Researcher: The target is a GYD domain-containing protein from Methanotrichaceae.

Target sequence: MKNYIMLTTLTEEGSRTVKNQPERILQVNKAVESWGAKIVGQYALFGPYDFLTLLQADDDMTILKIAAELGSRGTLKTMTLPAVTIDEFVKGISE

Starting binder: SLSKEEKKEKLKEIIKEMAEAFEKKYKEKVKNGELSDKVQANTDKALKDLKEAAENGDANEAFTAYEILSGYLGRFEDIFNRLDDVVNQ

Folding the sequences together gives this model.
Amino acid sequence: MKNYIMLTTLTEEGSRTVKNQPERILQVNKAVESWGAKIVGQYALFGPYDFLTLLQADDDMTILKIAAELGSRGTLKTMTLPAVTIDEFVKGISE
Amino acid sequence: SLSKEEKKEKLKEIIKEMAEAFEKKYKEKVKNGELSDKVQANTDKALKDLKEAAENGDANEAFTAYEILSGYLGRFEDIFNRLDDVVNQ
């Protein structure tokens, strides 16, 4: 399992959809999990991004396909970061 | 404005059209060998859910199935927008 941080910015259309039908966020989450990722956590944010989603998947291609599909819909844009835990980072740097 | 019963019936009609559109596209992709076994299994399940949503006029379940199916089969934006319009009336 690899870890990813997905930051999402809503477009103007996406903002209207979320305002009118906020449950659409949860419906999209079910699709993301059907496509092979596990949502470990998700937060609405202040600032230049609207959502942060913590994802796990077995390979990068799964996450790339998810990001491409979400980004193609005209309601949001994503920035996705591969990540390791701080424990893994400390261990790896110490070697 | 639509009565509750008129809205429910209109939802059933649009969701049925949505299910038919996805099923046609699905059969085309299977015939062309474009989908893995895993994708076919996931698509079968989501399509079954969409057909049940059509029988019940369940827009929320239809949107969930749409999100899943569109990732495998592409989007039907006109049908999606008509369903969304009815939900917001």

Modeller: Every structure and binding outcome here is a computed prediction, not an assay measurement.

Researcher: In the first round, does G71P in the binder compromise binding relative to the starting design?

Modeller: Yes, it is predicted to. G71, in the binder's third helix, only grazes the target's W35, E69 and R73. With proline, the complex has no reliable placement, perhaps because proline disrupts the helix. The starting design remains the incumbent, our best so far.

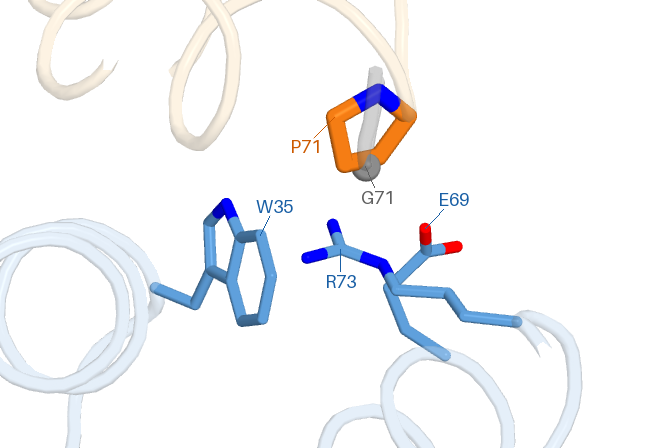
G71P beside target W35, E69 and R73, with the old side chain gray, the new one orange and target residues blue. In every panel, a dashed line is a polar contact in that particular model; some don't hold up in repeat predictions, and the text doesn't count them.

Researcher: Rank T64Y/I68M against the incumbent: which binds more strongly?

Modeller: The incumbent, by a wide predicted margin. On the same helix, T64 rests against target K30, while I68 packs against target A31 and S34 and has a backbone hydrogen bond with W35. The variant cannot be positioned with confidence. Longer side chains may crowd this patch, but neither replacement can be blamed alone.

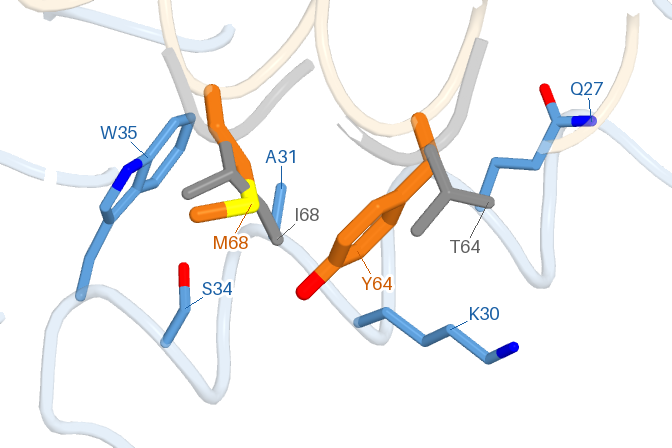
T64Y/I68M near target K30, A31, S34 and W35.

Researcher: Weaker or stronger: the binder with I68Y/F80E?

Modeller: Much weaker in the prediction, with no dependable binding arrangement. Tyrosine may be too bulky against target A31 and S34. F80, in the binder's fourth helix, only brushes target R24, so glutamate there might instead unsettle the binder's own packing.

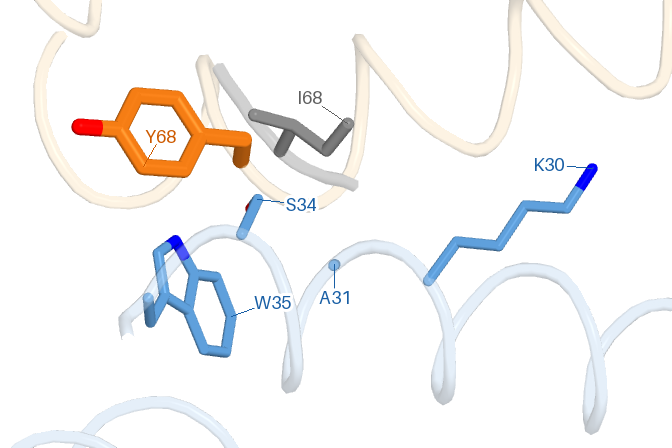
I68Y near target A31, S34 and W35.

Researcher: If E67A were made, would you call the result stronger or weaker?

Modeller: I would expect it to be far weaker. E67, in the binder's third helix, lies against target V28 and forms a salt bridge with target R73. Alanine has neither the reach nor the charge, which may be why no convincing complex emerges.

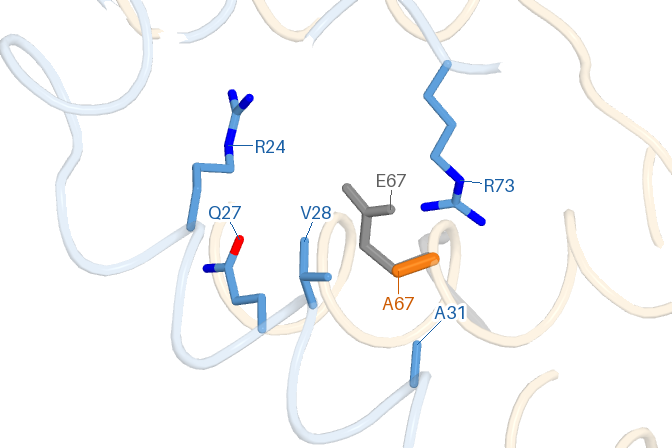
E67A near target V28 and R73.

Researcher: Does E67D leave affinity intact?

Modeller: No, predicted affinity drops, and the binder's placement is again uncertain. Aspartate keeps the charge but is one carbon shorter, so charge alone seems insufficient.

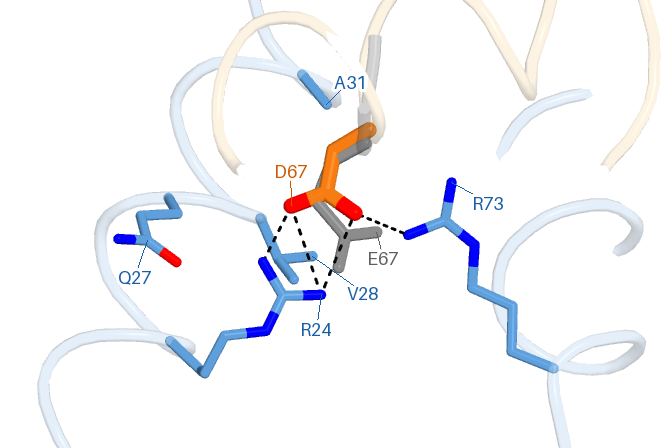
E67D near target V28 and R73.

Researcher: Can I order E67Y without worrying about losing binding?

Modeller: As far as the predictions go, yes: binding should improve greatly. Tyrosine gives up the salt bridge but packs against target R24, Q27 and V28. Its broad ring probably covers the valine and the nonpolar stems of the other two better than glutamate can. This variant becomes the incumbent.

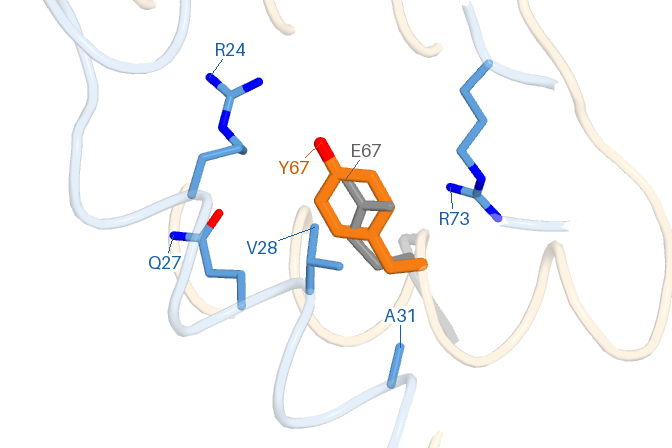
E67Y among target R24, Q27, V28 and R73.

Researcher: Does adding F63R compromise binding?

Modeller: Yes, severely, according to the model. F63, a helical turn from Y67, lies against target R24. Arginine keeps that contact and hydrogen-bonds to target Q27, but brings positive charge beside R24, and the binder's Y67 stops packing there. Repulsion and lost packing plausibly outweigh the new bond.

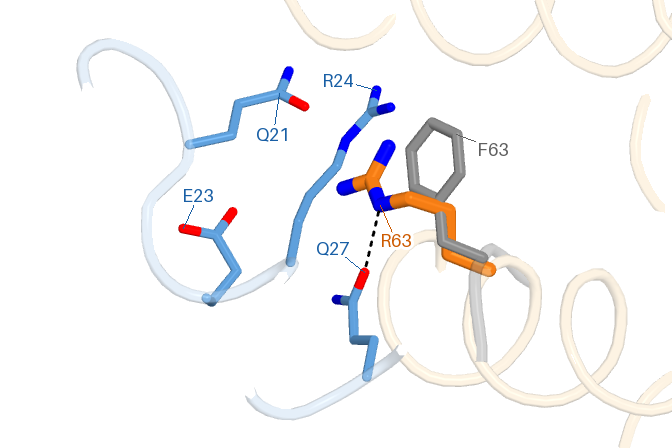
F63R beside target R24 and Q27.

Researcher: Which binds more strongly, N88H or the incumbent?

Modeller: The incumbent is predicted to. N88, near the end of the binder's fourth helix, hydrogen-bonds to Q21 in a target loop. Histidine trades that for packing against target N20, apparently a poor exchange.

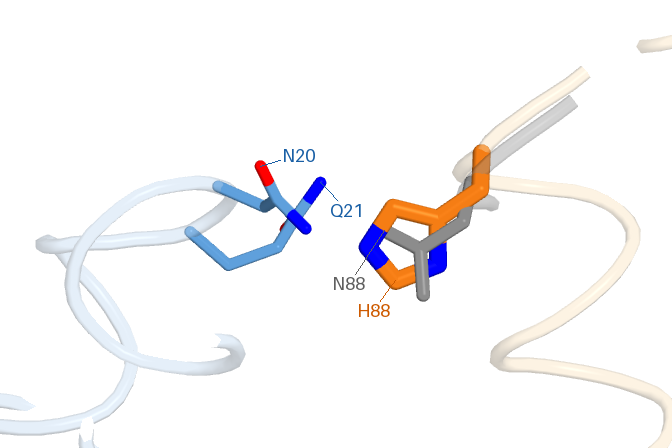
N88H near target N20 and Q21.

Researcher: Is the binder with D84Q weaker or stronger?

Modeller: Weaker, as modelled. D84, also in the fourth helix, forms a salt bridge with target R24, which glutamine reduces to a hydrogen bond. Elsewhere the binder gains hydrogen bonds, but its Y67 loses packing against target Q27 and its R75 loses a salt bridge with target E69. Any of these losses could contribute.

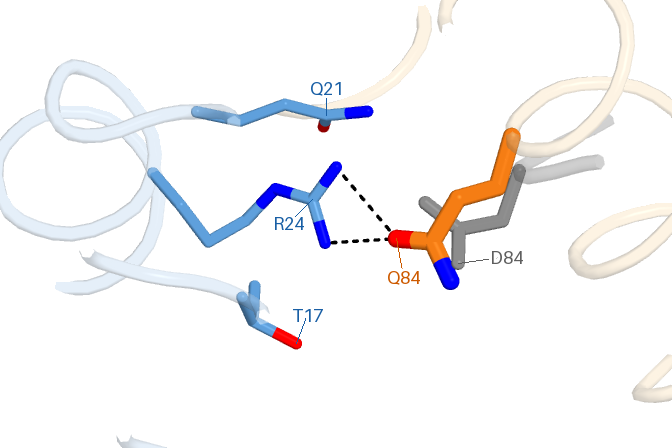
D84Q near target T17, Q21 and R24.

Researcher: How would you call Y67D/Y72F, stronger or weaker?

Modeller: Far weaker, by prediction. Aspartate forms salt bridges with target R24 and R73 but abandons the ring's packing, and the binder's D84 loses its own bridge to R24. At 72, in the third helix, phenylalanine stays against target W35 but loses tyrosine's hydrogen bonds to target S34. Given the earlier rounds I suspect position 67, though this pair cannot prove it.

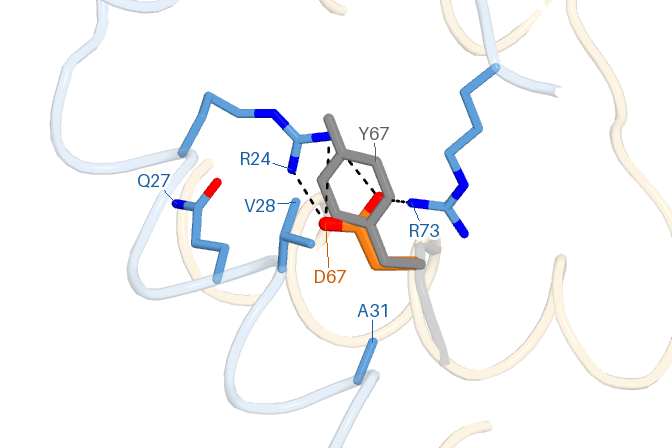
Y67D, from Y67D/Y72F, among target R24, Q27, V28 and R73.

Researcher: Is affinity intact with I68R?

Modeller: No, computed affinity falls sharply, and no trustworthy arrangement is found. A long, charged side chain probably fits badly where the compact, nonpolar isoleucine meets target A31 and S34.

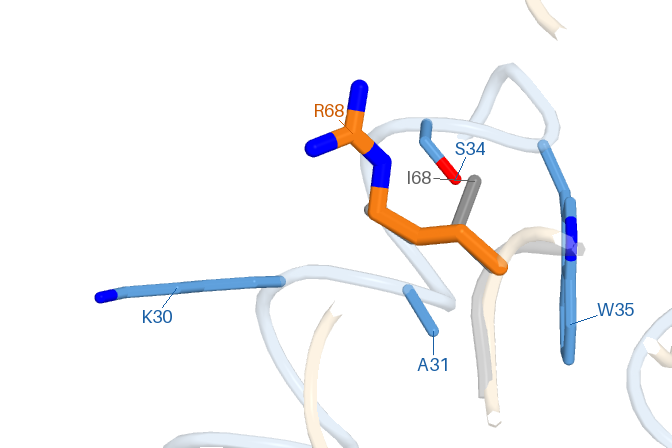
I68R near target A31, S34 and W35.

Researcher: Could I order Y67Q without losing binding?

Modeller: No, binding is expected to drop steeply. Glutamine still touches target Q27 and V28 and adds hydrogen bonds with R73, but no longer packs against R24. Polar contacts seem a poor substitute for the ring.

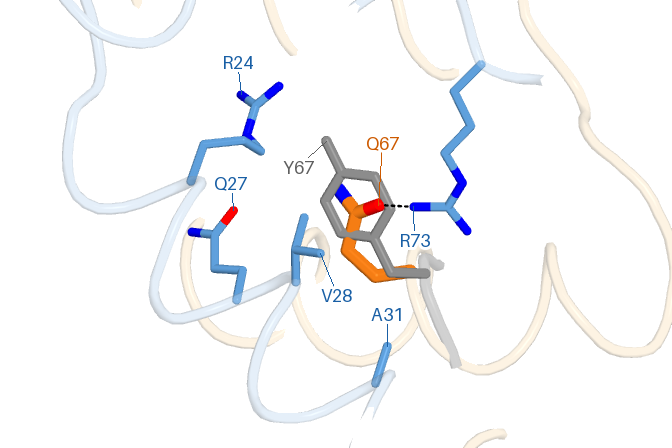
Y67Q among target R24, Q27, V28 and R73.

Researcher: Does R75P compromise binding?

Modeller: No, it roughly matches the incumbent in the prediction. R75, in a binder loop, has a salt bridge with target E69 and a hydrogen bond to S72, but sits near the like-charged R73. Proline makes no lasting contact, while the binder's Y67 gains a backbone hydrogen bond with R73. Losses and gains may cancel, and the incumbent keeps its arginine.

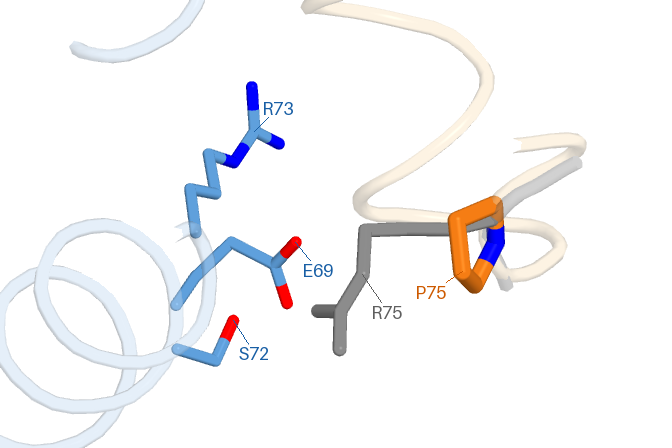
R75P near target E69, S72 and R73.

Researcher: How does Y72F/N88M rank against the incumbent?

Modeller: The variant appears stronger in the model. F72 again keeps target W35 while giving up the bonds to S34. M88 exchanges the hydrogen bond to target Q21 for packing against T17 and N20. Flexible, nonpolar methionine may suit that surface better than histidine, which packs only against N20, but neither replacement is tested alone. Both go into the new incumbent.

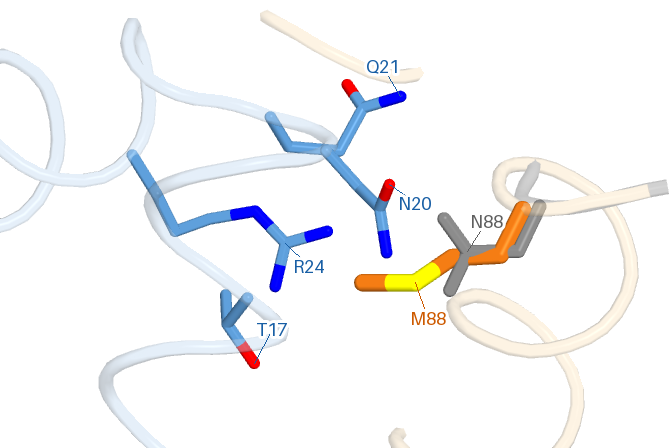
N88M, from Y72F/N88M, near target T17, N20 and Q21.

Researcher: Weaker or stronger with D84H?

Modeller: Stronger, the prediction says. Histidine replaces the salt bridge to target R24 with a hydrogen bond and also packs against target T17. The binder's Y67 gains a hydrogen bond to R24, and its R75 one to the backbone of target S72. Glutamine brings those same bonds yet fares worse, so the ring's packing may be the difference. D84H carries forward.

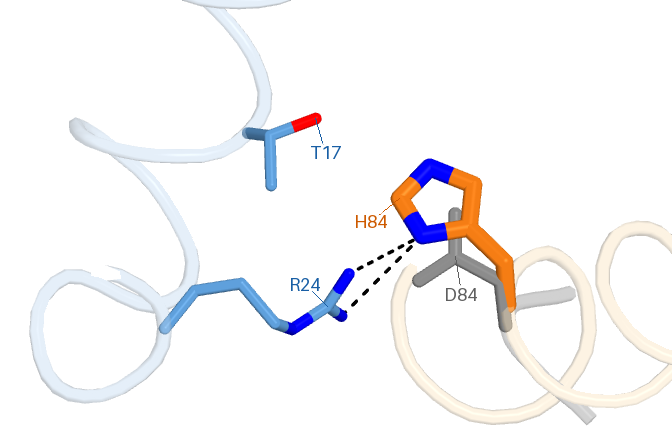
D84H beside target T17 and R24.

Researcher: If H84E were made, would the result be stronger or weaker?

Modeller: I would predict weaker. Glutamate restores a salt bridge with target R24 but loses the T17 contact, and the binder's M88 comes away from target N20. Packing again seems worth more than the charge pair, so histidine stays.

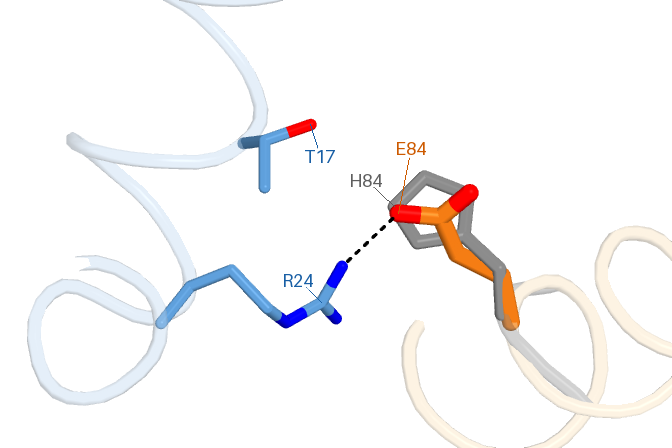
H84E beside target T17 and R24.

Researcher: Which design is best overall?

Modeller: The one carrying E67Y/Y72F/D84H/N88M. It is predicted to bind far more strongly than the start, with a confidently modelled interface.

Final binder: SLSKEEKKEKLKEIIKEMAEAFEKKYKEKVKNGELSDKVQANTDKALKDLKEAAENGDANEAFTAYYILSGFLGRFEDIFNRLHDVVMQ

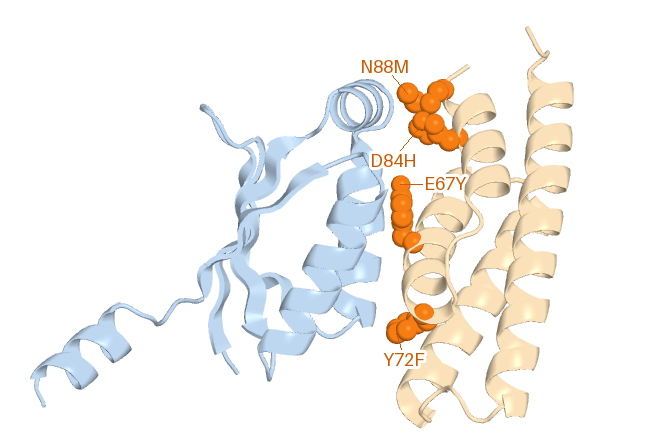
The whole final complex, with the target pale blue, the binder pale orange and side chains that differ from the start as orange spheres.

Researcher: What does this target want from a binder?

Modeller: The predictions favor broad packing around the target's R24, Q27 and V28, with tyrosine at binder position 67 and phenylalanine beside it at 63. They favor compact isoleucine at 68 against target A31 and S34, and an aromatic ring against target W35 is retained at 72. On the fourth helix, histidine at 84 reaches both target T17 and R24, while methionine at 88 covers T17 and N20, though its support comes only from a paired replacement. The binder's N60 and S70 supply hydrogen bonds to target Q27 and R73 but are never varied, and loop position 75 looks tolerant.

The predictions argue against proline at binder position 71, arginine at 63 or 68, and small or purely polar side chains in place of the ring at 67. Although the target's arginines invite acidic partners, rings that pack and hydrogen-bond are favored at both 67 and 84.